# Shaping an antibody against a YCII-related protein

Target, a YCII-related domain-containing protein from Pseudomonadota: MFIISITYKVDLSLVEQHLEAHRTYLDKYYSNGIFVISGATKPRTGGTIIARASRRVIIEAIVKEDPFYKAGIADYSIVEFVPSKARVGLETLLEG

Starting antibody Fv: VH: QVQLKQSGAELMKPGASVKISCKATGYTYTLPNSEWVKQRPGHGLEWIGEILIVAGITNYNEKFKGKATLTADTSSNTAYMQLSSLTSEDSAVYYCAREGPLRRGDILSYVMKFWGQGTSVTVSS VL: DIQLTQSPASLSASVGETVTITCRASGNIDNDLAWYQQKQGKSPQLLVYNADNLLDGVPSRFSGSGSGTQYSLKINSLQPEDFGNYYCQHDNSESYTFGGGTKLELK

The two are predicted to dock like this:
Amino acid sequence: MFIISITYKVDLSLVEQHLEAHRTYLDKYYSNGIFVISGATKPRTGGTIIARASRRVIIEAIVKEDPFYKAGIADYSIVEFVPSKARVGLETLLEG
Amino acid sequence: QVQLKQSGAELMKPGASVKISCKATGYTYTLPNSEWVKQRPGHGLEWIGEILIVAGITNYNEKFKGKATLTADTSSNTAYMQLSSLTSEDSAVYYCAREGPLRRGDILSYVMKFWGQGTSVTVSS
Amino acid sequence: DIQLTQSPASLSASVGETVTITCRASGNIDNDLAWYQQKQGKSPQLLVYNADNLLDGVPSRFSGSGSGTQYSLKINSLQPEDFGNYYCQHDNSESYTFGGGTKLELK
């Protein structure tokens, strides 16, 4: 399981020009079950995506599809973690 | 019960292309990768690559880039491998496999838990 | 990329003997190692994952061990159905790698 951290390199006004395309990209990966949850950071300097895959190279390919990545307006970091506990009703997340 | 069923044996001419199918039934893991493995007579197992079926994202062994092309049909839970420009070196049994996450305590391993029956490809000289 | 070297390449043994097959990695793989059995004319079958965890339903005469770069599969009291080929496998963030295999034959 992966934490994708997005850090904006530009003013929010420029980020907002790509935001609709970014949300469409997110919707694609929610619909296929790869993205679990995402949101803006507080303060709004970037975003966080929690994603499911067995392999880091797959997540790296998915990140390159992000309109923010393609526009060069954000930096990305990827942390892999092994889920060891989950709340009742979220046990499928323990599959990674 | 998980079952992977591959398409039948193929006898091919040099320079042709062949497409092998692998259909999964009873597979309950929600993010299936289809793995592909080559075994030549007198040789061991070689990993060809994988496809994340729900997203169509591929990851190839460098040796097989340009030789193998992986595709999938999410609605039928079927993965495909096409081999192009066939030579005698491509004569082998080809397996599909599916990952199963296996957990013991805080350790999670991804392994080829489920295997198809294999597809024999013979390239005549 | 990590390379896996299995030894021996071939092994002859009798029913009831104990055998050990080894797998050496070119670098530390932190127990990310699996063992597969392949009988003649059949698909590979998973035996062991994460170096020492036996898959449910695999007979307890099979055991995996090792750490770092050196790993072993031990088969106590060989049975007729244990003859065949054995492969180690490493999984990393980019690929799978198989060892060259060990053929276990009836003496």

The site combined a helix carrying target Arg55's neighbors Val57, Ile58 and Ile62, the loop from Arg52 to Arg55, and patches around Ile34, Pro83 and Glu95. Target Arg55 formed salt bridges with heavy-chain Glu35, Glu50 and Glu99 and light-chain Asp91. Numbering runs sequentially along each chain.

All structures were computer models, and all binding effects were predicted from them rather than measured.

## 1. Heavy-chain Tyr110

When heavy-chain tyrosine 110 to leucine was modeled, the complex was greatly destabilized. The tyrosine, in CDR-H3, had rested against target Ser54. The leucine variant had no reliable pose, so its contacts could not be read. The starting design stayed.

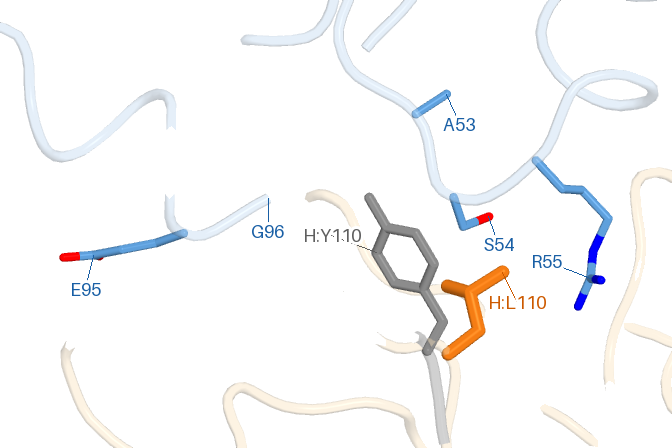
Heavy-chain tyrosine 110 to leucine near target Ser54, Arg55 and Glu95, with the old side chain gray, the new one orange and the target blue. Throughout, dashed lines are the polar contacts of just the one model drawn; only those that persist from model to model count as bonds in the text.

## 2. Heavy-chain Asn59

As for heavy-chain asparagine 59 to isoleucine, predicted binding was about that of the best design so far. Either side chain touched target Val57 from CDR-H2. Isoleucine should suit valine, but light-chain Ser93 lost its backbone hydrogen bond to Val57, perhaps offsetting any gain. Asparagine stayed.

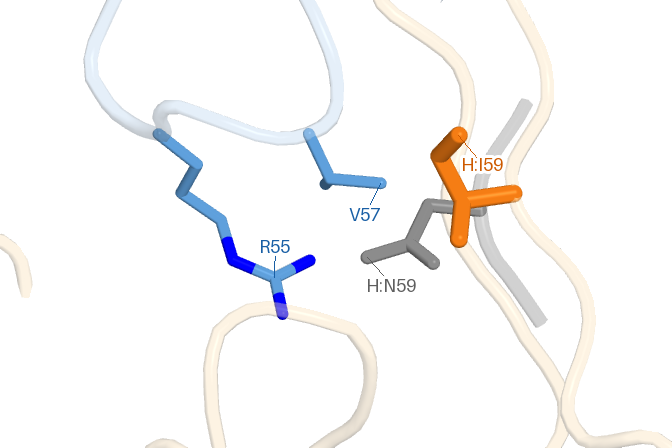
Heavy-chain asparagine 59 to isoleucine, with target Arg55 and Val57.

## 3. Heavy-chain Tyr110

Given heavy-chain tyrosine 110 to proline, the model expected sharply diminished binding. No dependable pose emerged. Proline removes the aromatic ring that lay against target Ser54 and also constrains the backbone, and either might have mattered.

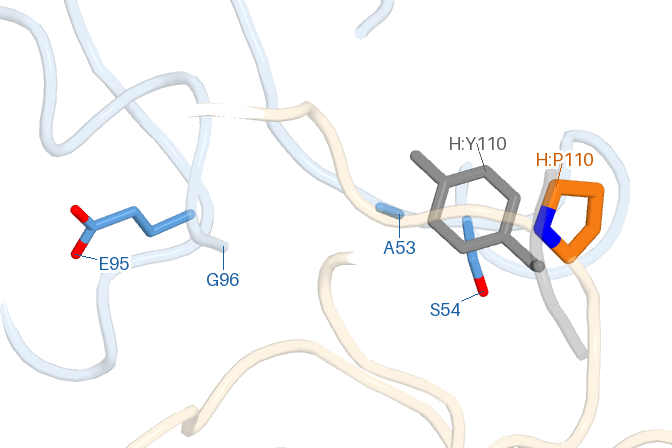
Heavy-chain tyrosine 110 to proline, with target Ser54 and Glu95.

## 4. Heavy-chain Tyr110

The predicted outcome of heavy-chain tyrosine 110 to alanine was a large loss. Again the pose was uncertain. Alanine shortens the side chain without proline's constraint, which pointed to the missing tyrosine itself as the problem.

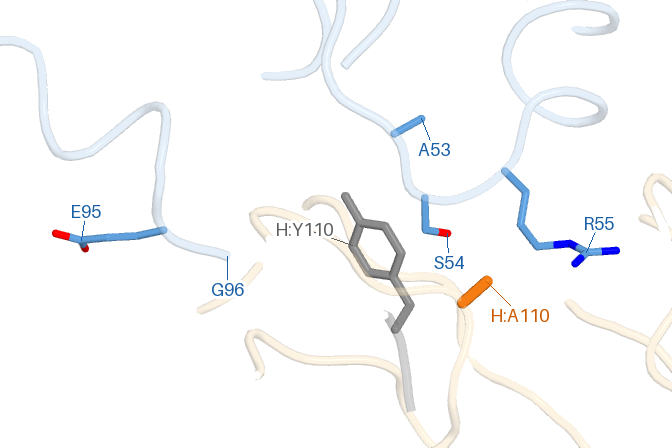
Heavy-chain tyrosine 110 to alanine, with target Ser54, Arg55 and Glu95.

## 5. Heavy-chain Ile57

The heavy-chain isoleucine 57 to tyrosine variant was predicted to bind far less strongly. This CDR-H2 position exchanged its contact with target Ile62 for one with Ala61. Heavy-chain Thr30 lost its hydrogen bond to target Arg52, while heavy-chain Asn59 and light-chain Ser93 let go of target Val57. The bulky ring may have pushed the antibody out of register, and it was dropped.

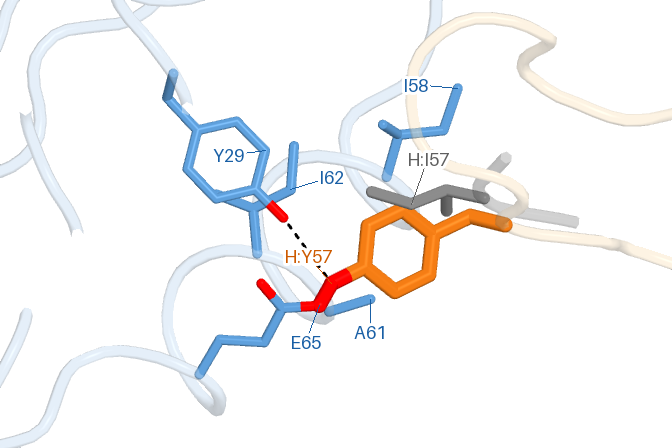
Heavy-chain isoleucine 57 to tyrosine, with target Ile58, Ala61 and Ile62.

## 6. Heavy-chain Tyr110

With heavy-chain tyrosine 110 to serine, the antibody was expected to bind much less tightly. It could not be placed with confidence. A hydroxyl on a short side chain apparently could not replace the ring against target Ser54.

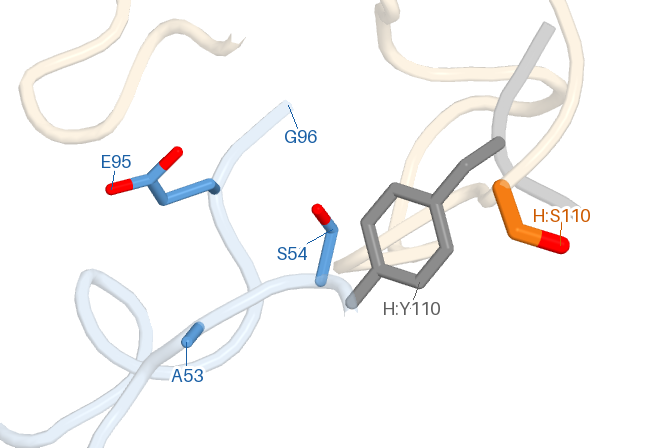
Heavy-chain tyrosine 110 to serine, with target Ser54 and Glu95.

## 7. Light-chain Asp32, Glu94 and Ser95

When light-chain aspartate 32 to glutamate, glutamate 94 to valine and serine 95 to proline were modeled together, the complex was destabilized. Position 32 made no lasting contact either way, and CDR-L3 positions 94 and 95 lost their faint contacts around target Arg55 and Val57.

Light-chain Tyr96 gained a hydrogen bond to Arg55, but heavy-chain Tyr29, Thr30 and Glu50 lost contacts with target Glu95, Arg52 and Arg55, respectively. No single mutation could be blamed, and none was kept.

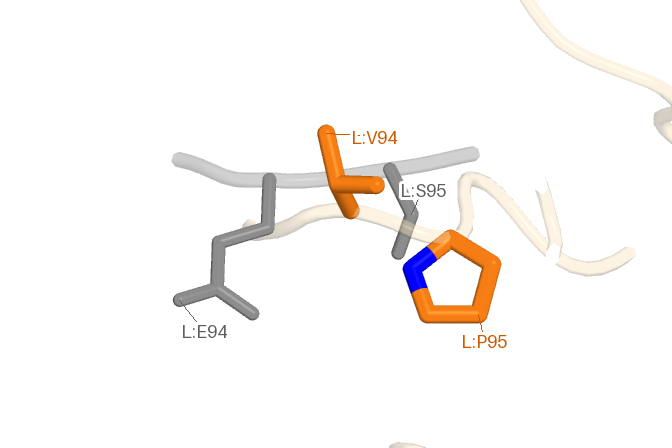
Light-chain glutamate 94 to valine and serine 95 to proline, with the old antibody laid onto the new pose and no target residue close enough to draw.

## 8. Light-chain Asp91

As for light-chain aspartate 91 to leucine, the antibody was predicted to bind more tightly. A CDR-L3 salt bridge to target Arg55 became a packing contact, and light-chain Asn92 lost its backbone hydrogen bond to that arginine.

Burying a charge costs its bound water. With heavy-chain glutamates already available to Arg55, a nonpolar surface against the arginine may have been worth more than another acid. This became the best design so far.

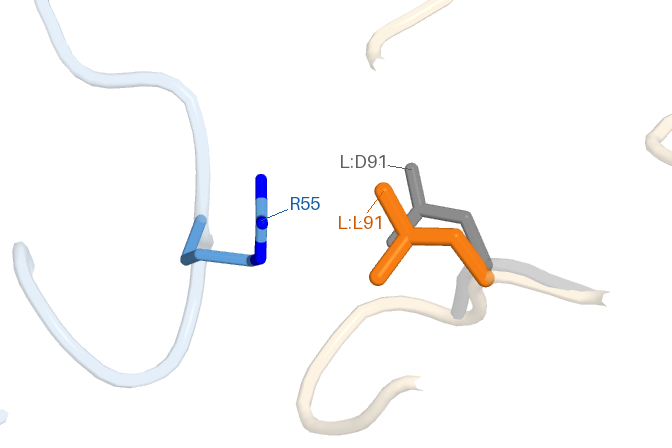
Light-chain aspartate 91 to leucine, with target Arg55.

## 9. Heavy-chain Leu52, Asp106 and Tyr110

Given heavy-chain leucine 52 to phenylalanine, aspartate 106 to histidine and tyrosine 110 to leucine, the model expected diminished binding. Phe52 kept the contacts with target Ile34 and Ile58 and added Ala53, while position 106 still only grazed target Val82 and Ser84.

Leu110 did reach target Ser54 here, but heavy-chain Glu99 lost its hydrogen bond to that serine. Step 1 made Leu110 the suspect, though it was not isolated here. The set was discarded.

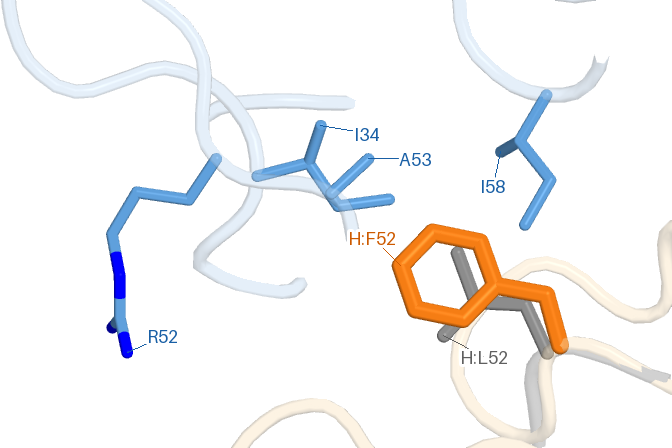
Heavy-chain leucine 52 to phenylalanine, with target Ile34, Ala53 and Ile58.

## 10. Light-chain Leu91, Glu94 and Ser95

The predicted outcome of light-chain leucine 91 to threonine, glutamate 94 to leucine and serine 95 to proline was a large loss. Leu91 had lain against target Arg55 and Glu94 against Val57, but the variant had no trustworthy pose. Pro95, shared with step 7, might have distorted CDR-L3, although it was never tested alone.

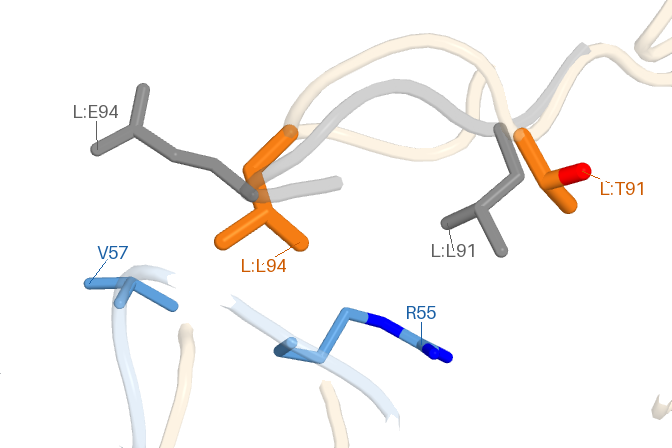
Light-chain glutamate 94 to leucine and leucine 91 to threonine, laid onto the earlier design's pose, with target Arg55 and Val57.

## 11. Heavy-chain Arg103

The heavy-chain arginine 103 to asparagine variant was predicted to bind far less strongly. From CDR-H3, the arginine had hydrogen-bonded to the backbone of target Pro83 and Leu94. Asparagine, probably too short, made no stable contact.

Heavy-chain Glu99 also lost its bonds to target Ser54 and Arg55. New contacts from heavy-chain Tyr29 and light-chain Asn92 did not make up the difference, so arginine stayed.

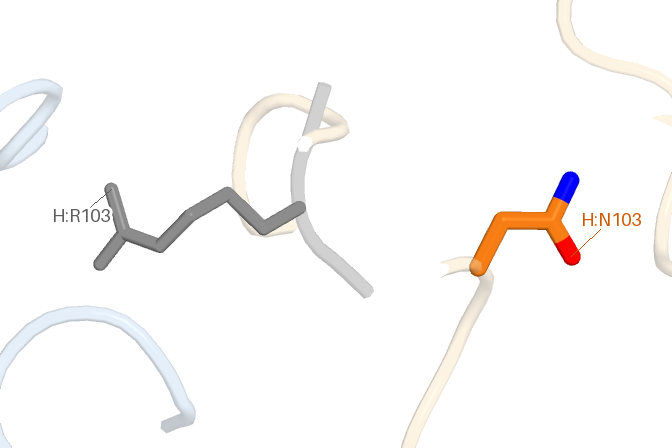
Heavy-chain arginine 103 to asparagine, with the old antibody laid onto the new pose and no target residue close enough to draw.

## 12. Heavy-chain Asp106

With heavy-chain aspartate 106 to glutamate, the antibody was expected to bind about as tightly. The longer acid settled against target Ser84, which aspartate had only brushed, and light-chain Tyr96 gained packing against target Arg55. Neither seemed to count for much, and the mutation was not kept.

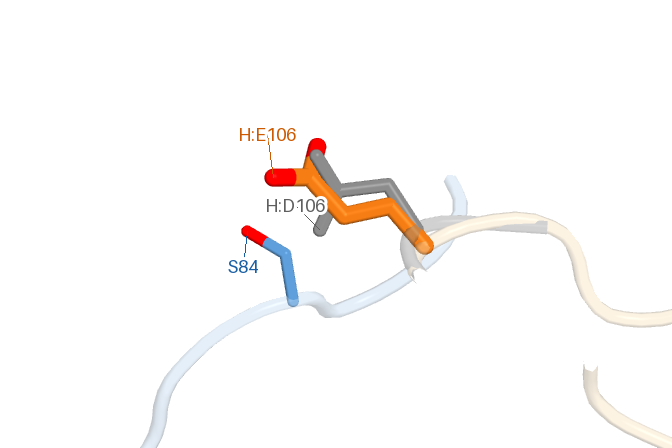
Heavy-chain aspartate 106 to glutamate, with target Ser84.

## 13. Heavy-chain Asp106 and Tyr110, light-chain Asn92

When heavy-chain aspartate 106 to serine, heavy-chain tyrosine 110 to glycine and light-chain asparagine 92 to glutamine were modeled, the complex was greatly destabilized. The pose shifted, leaving Ser106 skimming target Glu95, Gly110 off Ser54 and Gln92 off Arg55. Heavy-chain Arg103 lost its hydrogen bonds to the target backbone. The result fitted the earlier Tyr110 replacements, but the other mutations may have contributed.

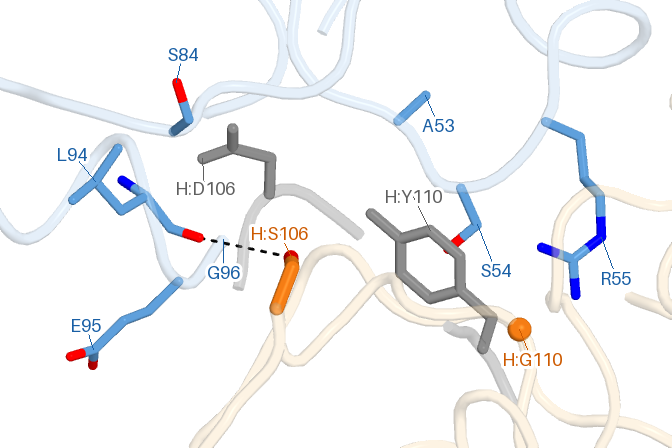
Heavy-chain tyrosine 110 to glycine and aspartate 106 to serine, with target Ser54, Ser84 and Glu95.

## 14. Light-chain Tyr96

As for light-chain tyrosine 96 to phenylalanine, predicted binding was much like that of the best design so far. A hydrogen bond to target Arg55 gave way to ring packing, and heavy-chain Leu108 picked up target Glu95. The hydroxyl seemed dispensable, but tyrosine stayed.

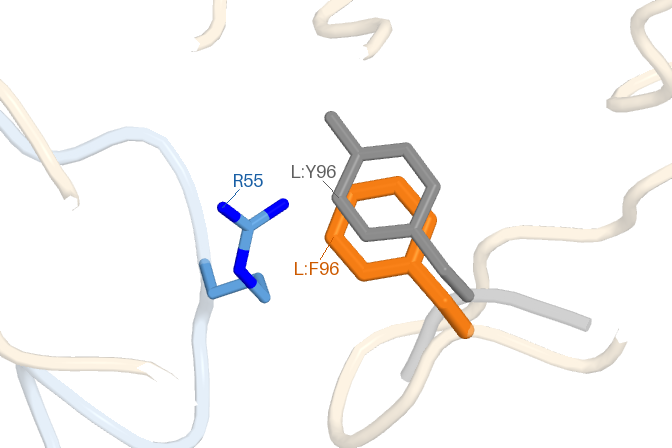
Light-chain tyrosine 96 to phenylalanine, with target Arg55.

## 15. Heavy-chain Glu50 and Asp106, light-chain Glu94

Given heavy-chain glutamate 50 to phenylalanine, heavy-chain aspartate 106 to leucine and light-chain glutamate 94 to tyrosine, the model expected improved binding. Position 50, in CDR-H2, gave up its salt bridge but still pressed on target Arg55, and now reached Val57 and Ile58. Tyr94 kept the Val57 contact and added packing and a hydrogen bond with target Glu60. Leu106 remained marginal.

Light-chain Tyr96 gained packing against Arg55, while heavy-chain Leu52 and Val54 left target Ile34. Aromatic rings plausibly suited the helix's nonpolar face better than acids, though credit could not be divided. All three mutations were carried forward.

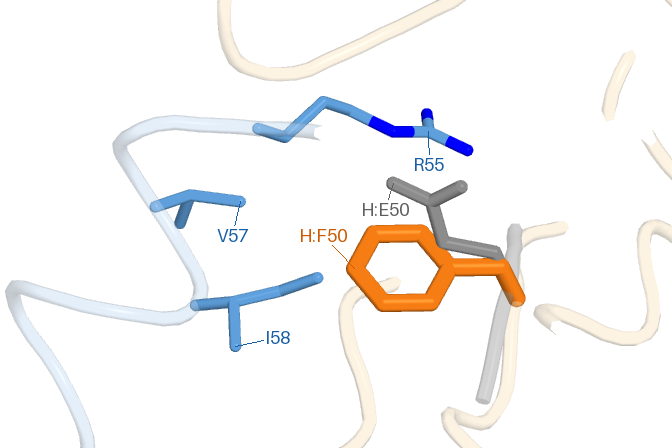
Heavy-chain glutamate 50 to phenylalanine, with target Arg55, Val57 and Ile58.

## 16. Heavy-chain Lys113

The predicted outcome of heavy-chain lysine 113 to glutamate was an improvement. Neither residue held a contact with the target. Elsewhere, light-chain Ser93 gained hydrogen bonds to the backbone of target Arg56 and Val57, heavy-chain Leu108 met target Glu95, and heavy-chain Glu99 lost its bond to Ser54.

Direct contacts did not explain the gain, so the charge reversal may have acted through CDR-H3's shape or longer-range attraction. This became the best design so far.

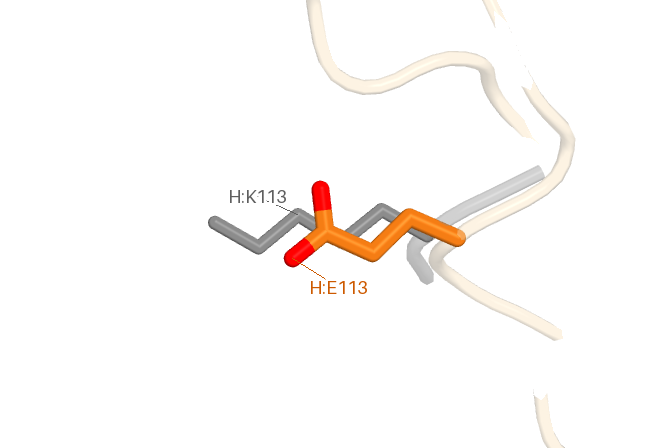
Heavy-chain lysine 113 to glutamate, with no target residue close enough to draw.

## 17. Light-chain Ser93

The light-chain serine 93 to glutamine variant was predicted to bind about as strongly. Glutamine kept the contacts with target Arg56, packed against Arg55 and hydrogen-bonded to target Glu80, but lost serine's hydrogen bonds with Arg55 and Val57. The exchange appeared even, and serine stayed.

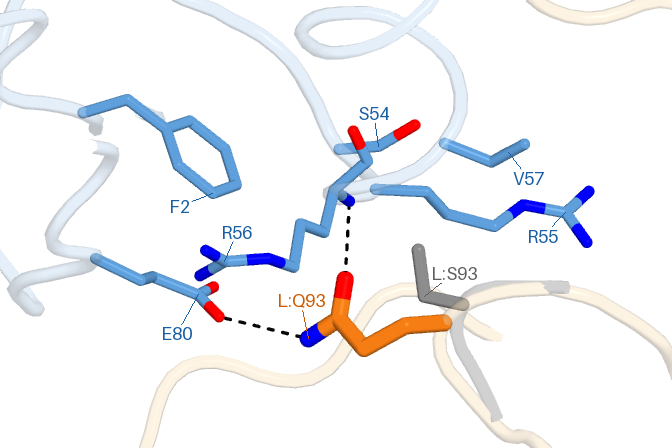
Light-chain serine 93 to glutamine, with target Arg55, Arg56, Val57 and Glu80.

## What the target wants

The best design overall came from step 16: VH: QVQLKQSGAELMKPGASVKISCKATGYTYTLPNSEWVKQRPGHGLEWIGFILIVAGITNYNEKFKGKATLTADTSSNTAYMQLSSLTSEDSAVYYCAREGPLRRGLILSYVMEFWGQGTSVTVSS VL: DIQLTQSPASLSASVGETVTITCRASGNIDNDLAWYQQKQGKSPQLLVYNADNLLDGVPSRFSGSGSGTQYSLKINSLQPEDFGNYYCQHLNSYSYTFGGGTKLELK

It carried heavy-chain Phe50, Leu106 and Glu113 and light-chain Leu91 and Tyr94. It was predicted to bind far better than the start, with a confidently modeled interface.

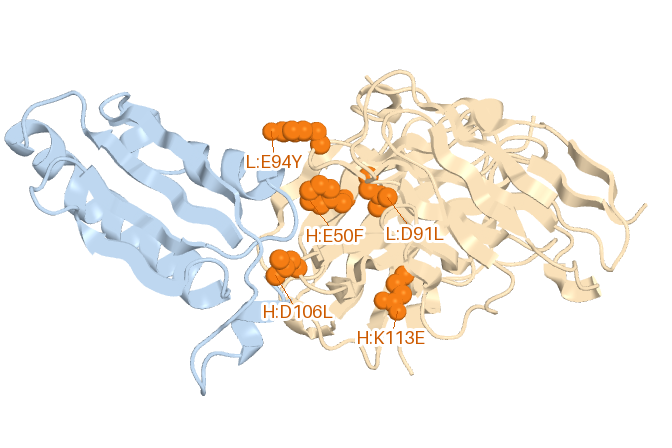
The whole final complex, with the target pale blue, the antibody pale orange and the changed side chains as orange spheres.

The predictions favored a mixed setting for target Arg55: a salt bridge from heavy-chain Glu35, leucine rather than an acid at light-chain 91, and an aromatic ring at light-chain 96. Along the helix, they favored compact heavy-chain Ile57 against target Ile62 and, as part of a combined change, aromatics at heavy-chain 50 and light-chain 94 over target Val57, Ile58 and Glu60.

In CDR-H3, they favored tyrosine at 110 against target Ser54, arginine at 103 to reach the target backbone, and glutamate over lysine at 113. Heavy-chain 59 and 106 and light-chain 93 tolerated the single mutations tried. The changes to avoid, by these predictions, were replacing heavy-chain Tyr110, shortening heavy-chain Arg103, putting tyrosine at heavy-chain 57 and, less certainly, placing proline at light-chain 95.